# Side-chain changes in a minibinder against the bacterial Clp protease

Target, the proteolytic subunit of a bacterial ATP-dependent Clp protease: MAHNQYQIPIVIEKSGRGERAYDIYSRLLKDRIIFIGGGIDDDVANLVVAQLLFLSNEDAKADISIYINSPGGSVTAGLAIYDTMQFVRPDVATYCCGMAASMGAILLAGGTMGKRFTLPNSRVLIHQPLISGVVTGPATELDIAAREIIRLRKRLYEILAGHTKQSYEQVERDCDRNKWLDAEEAVKYGCVDQVLQHMPESLRQPSEGGGLEP

Starting binder, a 64-residue minibinder with three helices: SLWEALEELGITSAAEILRFMNALTRFLRAAVRGGPEGEREFEELIEELEPHFDNWRAAQARKQ

Computed backbone of the complex, before any changes:
């Protein structure tokens, strides 16, 4: 056995950390649970789209649950997830845990009507899409980029208005600047349907006994 | 159940659940990405997940 091979493979194989993460992933899929924790990029979108399609194929009737704690990310990645949520046959329940901002808010509100939830201390942020980084180039290329972001903005506002039952004009005004919503405001605005008064029984710590204090 | 899995990992509070959601998402993303960048991400995430892996290992041993 070569020392280098043993050290590298042993860290992966003997620890079983990759295998254990995969086991946890498999157990969540058995319960039809998808986590979106952190930024949304193409890799996260590919992962979540694959999970949605898999669960839909496994059972076309049982709900899929998406737990969201995300600042958002790529609009195109987020829309790939959003489109898949609308495409699959099962209802898709959404849960805001901590934060649902930007594309995270789109995914939260895009859950099945009546099955969109938030925990009491969560925050929802809605705002217009932004161009990340520096955009440089000839005036023609800058104009093309600006027109594209305006077109995406319109589409995102249409999506959000449809799911919140706010008018497009109201969404446009509210998203012109950052708009932070607490749990109750998110219900009133229409981003979610209900604040969960208690954490889901599976997230509460039964072994803690009757502790009511944080 | 989800709670049983989280409890076996030693994840017992809302704050821990949120940190775990983030870490697991990043870990799975690194697995899909692969290559040298994925390996570096795995190593960084291992330290964040190490206490949970230790709890998991202990829980599996008790099931014998």
């Amino acid at each position: 056995m070569a020392h280098n091979q043993y050290q590298i493979p042993i860290v992966i194989e003997k620890s079983g950390r990759g295998e254990r993460a995969y086991d946890i992933y498999s157990r969540l899929l058995k319960d039809r649970i998808i986590f979106i924790g952190g930024g949304i990029d193409d890799d996260v979108a590919n992962l979540v789209v694959a999970q949605l399609l898999f669960l839909s194929n496994e059972d076309a009737k049982a709900d899929i649950s998406i737990y969201i704690n995300s600042p958002g990310g790529s609009v195109t990645a987020g829309l790939a997830i959003y489109d898949t949520m609308q495409f699959v046959r099962p209802d898709v329940a959404t849960y805001c845990c901590g934060m649902a901002a930007s594309m995270g808010a789109i995914l939260l509100a895009g859950g099945t009507m009546g099955k969109r939830f938030t925990l009491p201390n969560s925050r929802v942020l809605i705002h217009q899409p932004l161009i990340s980084g520096v955009v440089t180039g000839p005036a023609t290329e800058l104009d093309i980029a600006a027109r594209e972001i305006i077109r995406l903005r319109k589409r995102l506002y249409e999506i959000l208005a449809g799911h919140t039952k706010q008018s497009y004009e109201q969404v446009e005004r509210d998203c012109d600047r950052n708009k932070w919503l607490d749990a109750e405001e998110a219900v009133k605005y229409g981003c979610v349907d209900q604040v969960l008064q208690h954490m889901p029984e599976s997230l509460r710590q039964p072994s803690e006994g009757g502790g009511l204090e944080p | 159940s989800l709670w049983e899995a989280l409890e076996e990992l030693g994840i017992t509070s809302a704050a821990e659940i949120l940190r775990f959601m983030n870490a697991l998402t990043r870990f799975l993303r690194a697995a899909v990405r692969g290559g040298p960048e994925g390996e570096r991400e795995f190593e960084e995430l291992i330290e964040e997940l190490e206490p949970h892996f230790d709890n998991w290992r202990a829980a599996q041993a008790r099931k014998q």

The target site spanned strands carrying Ile33, Phe35, Tyr67, Asn69 and Cys97, a helical stretch including Arg17, Arg20, Ile24, Arg27 and Leu28, and a loop and helix bearing Asp41, Asp43 and Val44. All structures and binding outcomes here were computed, and none was measured. Each design was made from, and compared with, the current lead, which at first was the starting binder.

## 1. L2A

Binder Leu2, in helix 1, was shortened to alanine. Its contacts were unknown because the starting binder could not be placed reliably on the target. Computed binding went down. The variant had no dependable pose either, so no contact explained the loss.

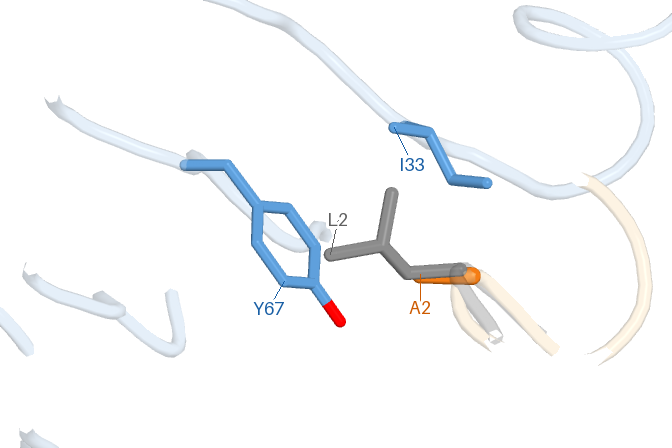
L2A near target Ile33 and Tyr67, with the old binder laid onto the new pose, the old side chain gray, the new one orange and target residues blue. In every panel, a dashed line is a polar contact in that particular model; the text goes by what most predictions agree on, which may be fewer bonds.

## 2. F20Y

This change added a hydroxyl to binder Phe20, a helix 2 residue with no assigned partners. Predicted affinity was lower than for the starting binder. The pose remained uncertain, leaving the cause open.

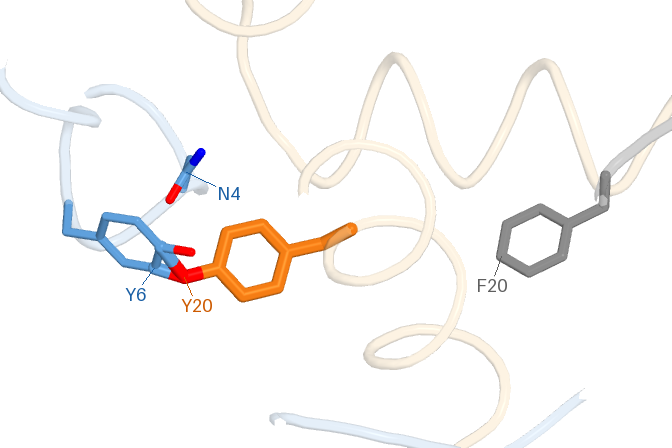
F20Y with target Asn4 and Tyr6, the old binder overlaid on the new pose.

## 3. W3Y, L18S and I46Y

Binder Trp3 in helix 1 and Ile46 in helix 3 became tyrosines, and Leu18 in helix 2 became serine. None had known contacts. The design scored below the current lead. All three changes added polarity, but without a reliable complex the loss could not be interpreted.

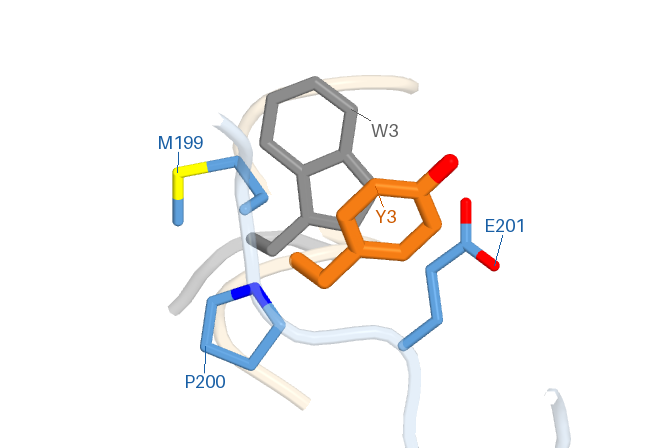
W3Y with target Met199, Pro200 and Glu201, the old binder overlaid on the new pose.

## 4. F53Q

Glutamine replaced binder Phe53 in helix 3, whose position against the target was undetermined. Predicted affinity was essentially unchanged, and the change was not kept. The binder still lacked a settled pose, so the result said little about the ring's role.

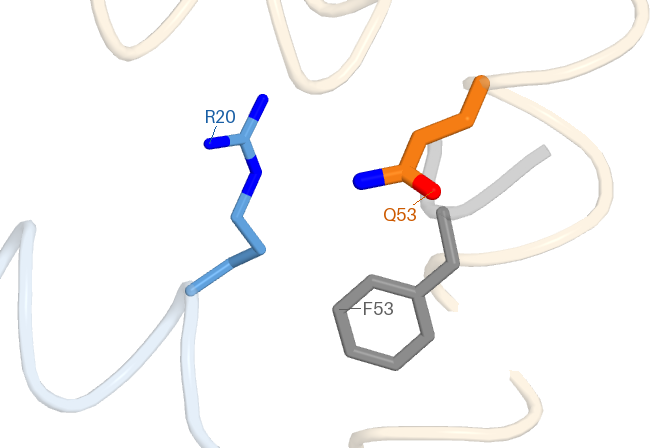
F53Q with target Arg20, the old binder overlaid on the new pose.

## 5. L9Y

Binder Leu9, in helix 1 and without defined contacts, was exchanged for the larger, aromatic tyrosine. Computed binding stayed about level, and the starting binder remained the current lead. No partners could be assigned to the tyrosine.

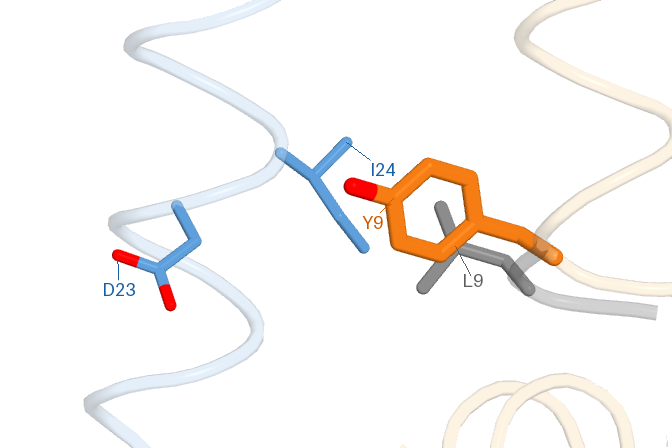
L9Y with target Asp23 and Ile24.

## 6. A5G

This design removed the methyl group of binder Ala5 in helix 1, for which no contacts were established. Predicted affinity fell. Glycine's flexibility may have destabilized the helix, although there was no trustworthy pose to support an explanation.

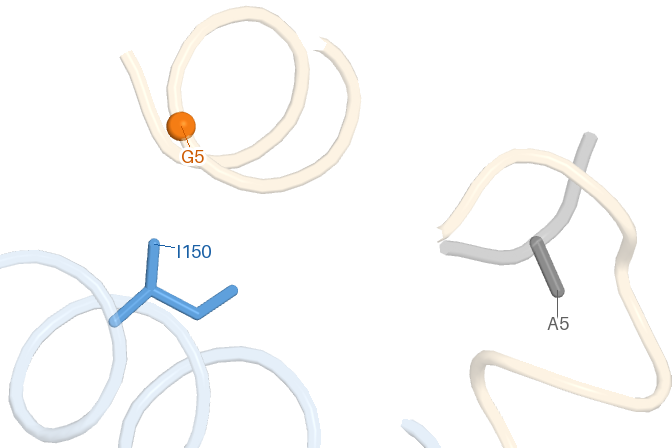
A5G with target Ile150, the old binder overlaid on the new pose.

## 7. L2D, M21Q and N22Y

Binder Leu2 became aspartate, while Met21 and Asn22 in helix 2 became glutamine and tyrosine. Their original partners were unresolved. Together the changes were expected to reduce affinity. Placement stayed ambiguous, so the loss of hydrophobic side chains was only a possible cause.

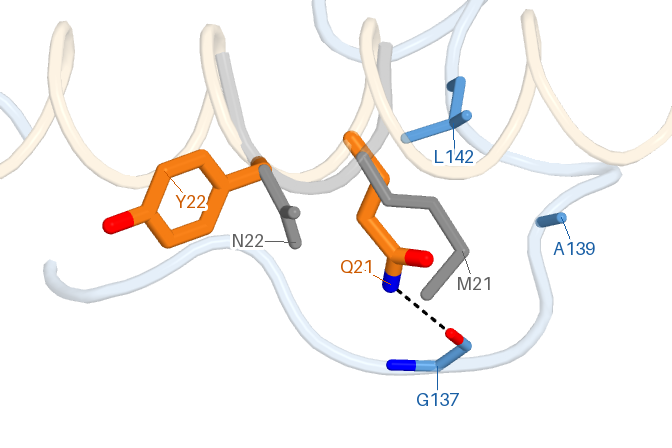
M21Q and N22Y with target Gly137, Ala139 and Leu142, the old binder overlaid on the new pose.

## 8. I17F

Phenylalanine replaced binder Ile17, another helix 2 residue with no assigned partners. Predicted affinity rose sharply, and this design became the current lead.

The binder now adopted a well-defined pose, with Phe17 resting against target Phe35 and Cys97. The longer, flat side chain probably covered this hydrophobic strand surface better than branched isoleucine could, anchoring the binder in one orientation.

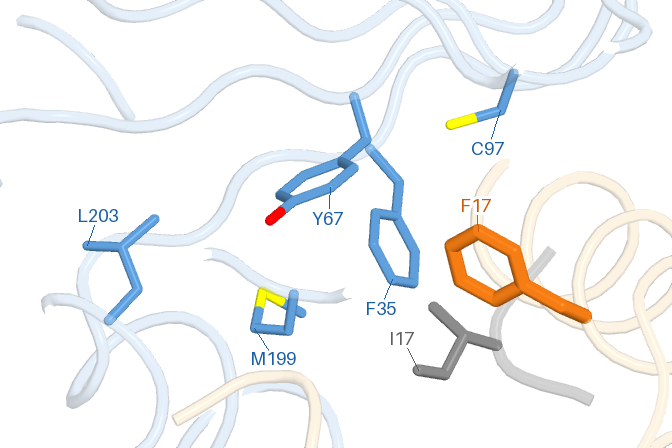
I17F with target Phe35, Tyr67, Cys97, Met199 and Leu203.

## 9. E8L, R33K and F53Q

Before these changes, binder Glu8 in helix 1 formed a salt bridge with target Arg27, and binder Arg33 in helix 2 paired with target Asp43. Binder Phe53 lay against target Arg20, Ala21 and Ile24. The design scored below the current lead.

Lys33 preserved the pairing with Asp43, but Leu8 and Gln53 made no lasting target contacts. Binder Glu4 also lost its bridge to Arg27. Elsewhere, binder Trp3 reached target Leu203, and binder Arg57 no longer sat close to target Arg20. The lost bridges and aromatic packing probably outweighed these benefits, though no single change could be blamed.

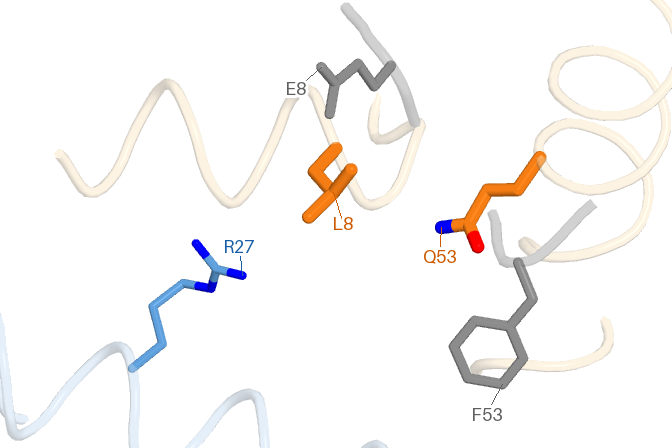
F53Q and E8L with target Arg27, the old binder overlaid on the new pose.

## 10. R29H

Histidine replaced binder Arg29 in helix 2, which had formed salt bridges with target Asp41 and Asp43 and leaned against Asp43 and Val44. Computed binding went down steeply. The binder could no longer be placed with confidence. Histidine, shorter and mostly neutral, probably supplied neither the reach nor the charge suited to this acidic patch.

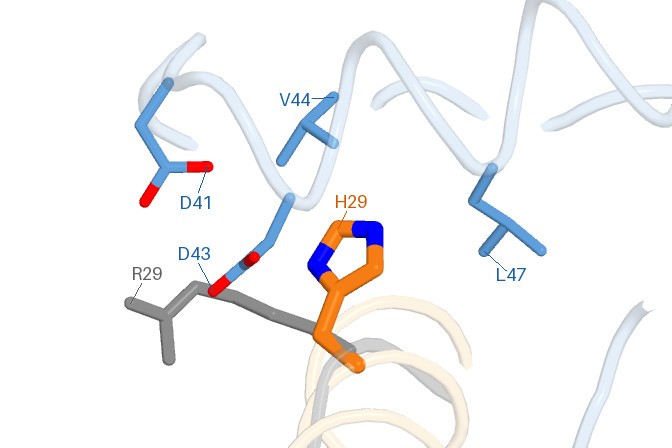
R29H with target Asp41, Asp43, Val44 and Leu47.

## 11. N22H, A31P and F42E

In helix 2, binder Asn22 had contacted target Gly37 and hydrogen-bonded to Asn69, while binder Ala31 only grazed target Ile10. In helix 3, binder Phe42 had covered target Gly18. With all three replaced, predicted affinity was far lower.

No reliable pose survived. Histidine may have disrupted the hydrogen bond, proline may have distorted the helix, and glutamate put a charge where a ring had packed. The design did not separate these effects.

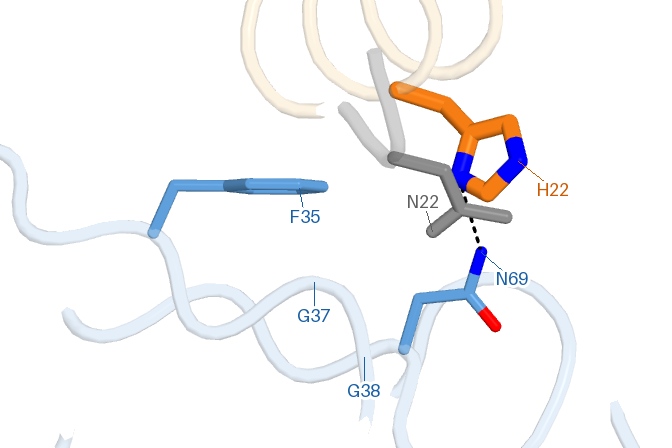
N22H with target Phe35, Gly37, Gly38 and Asn69.

## 12. L18A

Binder Leu18, which sat against target Asn69, Cys97 and Gly98, was trimmed to alanine. Predicted affinity fell. Ala18 kept only a marginal contact with Asn69, suggesting that a methyl group was too small to cover the surface beside binder Phe17.

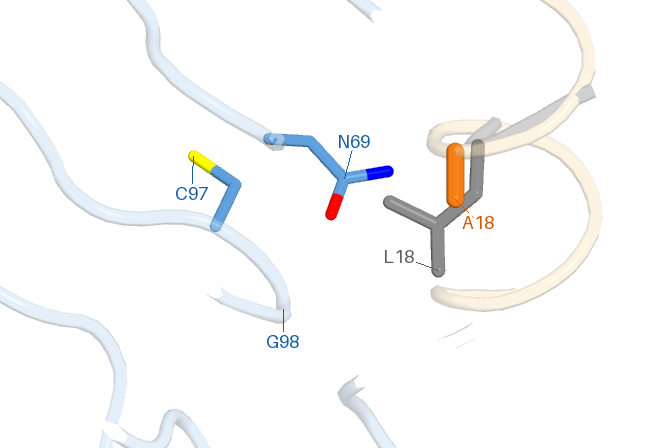
L18A with target Asn69, Cys97 and Gly98.

## 13. R57D

This change reversed the charge of binder Arg57 in helix 3, which had lain against the similarly positive target Arg20. Computed binding went up, and R57D joined I17F in the current lead.

Asp57 stayed in contact with Arg20 and formed a salt bridge to it. Binder Phe53 also gained packing with target Arg17, as did binder Trp56 with target Arg27. Turning repulsion into attraction was the likeliest source of the gain.

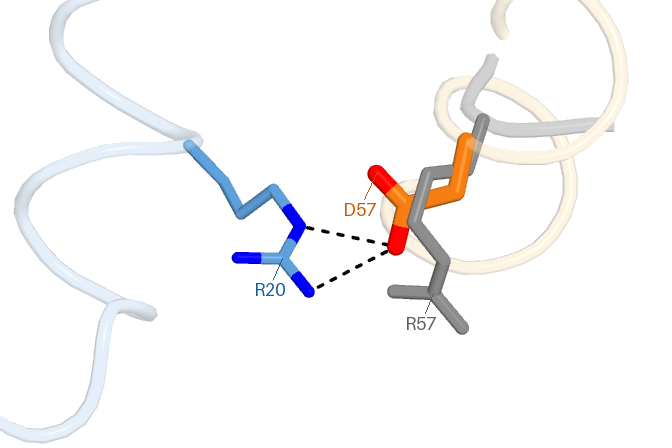
R57D with target Arg20.

## 14. A5I, L24F and I46A

Two binder side chains were enlarged and one was shortened. Ala5 had brushed target Arg27 and Leu28, Leu24 in helix 2 had contacted target Phe35, and Ile46 had rested on target Arg17. The combination was expected to enhance affinity, and all three changes were carried forward.

Ile5 packed against target Arg27, Leu28 and Asp31, while Phe24 engaged target Ala21, Ile24, Tyr25 and Leu28. Ala46 still reached Arg17. Binder Phe20 lost contact with target Ile24, binder Phe53 left Arg17, and binder Thr25 lost a hydrogen bond to the backbone of target Phe35. Fuller hydrophobic coverage of the target's helical surface probably more than compensated, but the contribution of each change was not isolated.

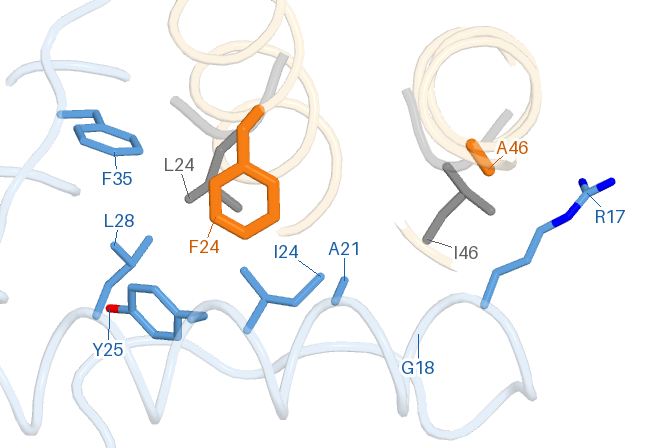
L24F and I46A with target Arg17, Ala21, Ile24, Tyr25, Leu28 and Phe35.

## 15. S1D

Aspartate replaced binder Ser1, in the N-terminal loop, whose backbone hydrogen-bonded to target Asp31. Predicted affinity barely moved, and serine was retained. Asp1 made the same bond, consistent with an interaction that did not depend on the side chain.

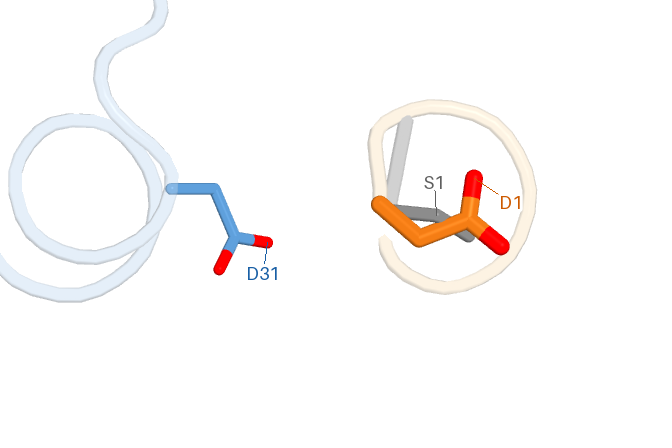
S1D with target Asp31.

## 16. R29N

Binder Arg29 was changed to asparagine. In the current lead it formed a salt bridge with target Asp41 and touched Asp43 and Val44. The variant scored below that lead.

Asn29 still contacted Asp43 and Val44, but the salt bridge was gone. Together with the histidine result, this suggested that the position favored a long, positively charged side chain.

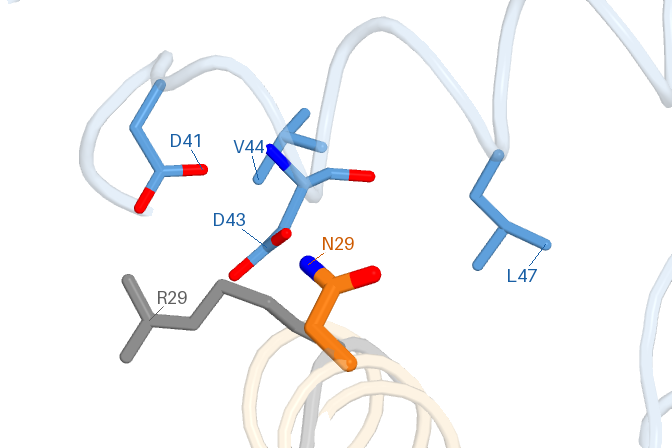
R29N with target Asp41, Asp43, Val44 and Leu47.

## 17. F27L

Leucine replaced binder Phe27 in helix 2, which had rested against target Ala21. Predicted affinity was higher, and the change was kept.

Leu27 only skimmed Ala21. However, binder Phe42 gained contact with target Gly18, and the backbone of binder Phe53 hydrogen-bonded to target Arg20. Binder Trp56 lost contact with target Asp23, and binder Asp57 stopped packing against Arg20 while keeping its salt bridge. The local contact did not explain the gain, but the smaller side chain may have let helix 3 settle more favorably.

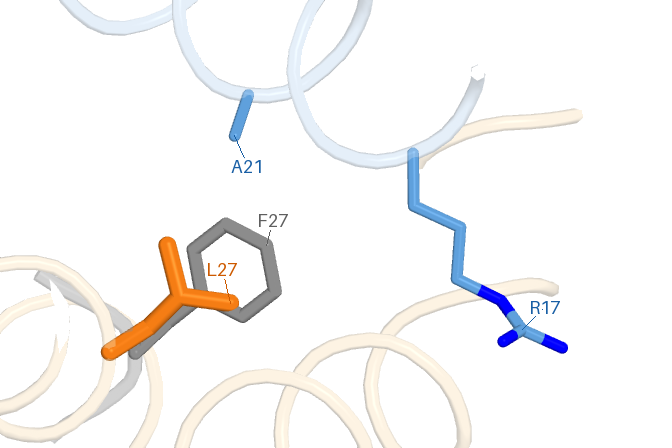
F27L with target Arg17 and Ala21.

## The final design and what the target favored

Design 17 was the best overall. It carried A5I, I17F, L24F, F27L, I46A and R57D, had a confidently modelled interface, and scored far above the starting binder in predicted affinity.

Final sequence: SLWEILEELGITSAAEFLRFMNAFTRLLRAAVRGGPEGEREFEELAEELEPHFDNWDAAQARKQ

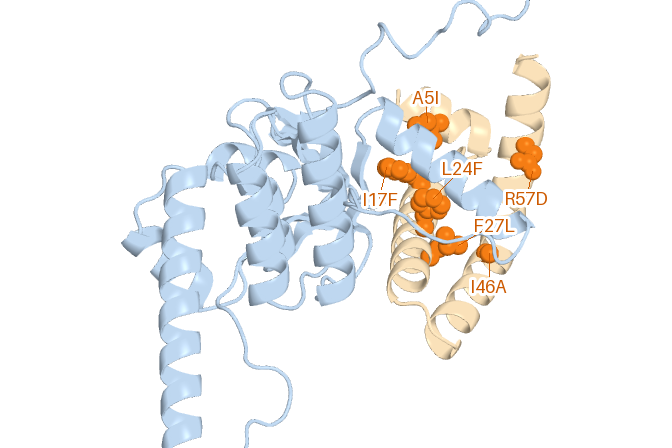
The whole final complex, with the target pale blue, the binder pale orange and side chains that differ from the start shown as orange spheres.

The predictions favored a hydrophobic center built on binder helix 2. An aromatic ring at position 17, against target Phe35 and Cys97, gave the largest computed gain, and leucine was preferred to alanine at 18. Binder Leu2, Phe20 and Met21 extended the packing across the target strands, while binder Asn22 and Thr25 supplied hydrogen bonds around target Gly37, Gly38 and Asn69. The target's helical surface around Ile24 and Leu28 was covered by bulky hydrophobic residues at binder positions 5, 9, 24, 53 and 56, although Ile5 and Phe24 were tested only together with Ala46. More bulk was not always favored, since leucine scored above phenylalanine at 27.

Around this center, the predictions favored complementary charges. Binder Arg29 and Arg33 faced the acidic patch at target Asp41 and Asp43. Acidic binder residues met the target's arginines: Glu4 and Glu8 at Arg27, Glu43 and Glu50 at Arg17, and Asp54 and Asp57 at Arg20. The computed results argued against a short, neutral residue at binder position 29, a positive charge at 57, and trimming the leucines at 2 and 18. More tentatively, they also disfavored removing the acidic partners of target Arg27 or placing glycine or proline in the binder's helices.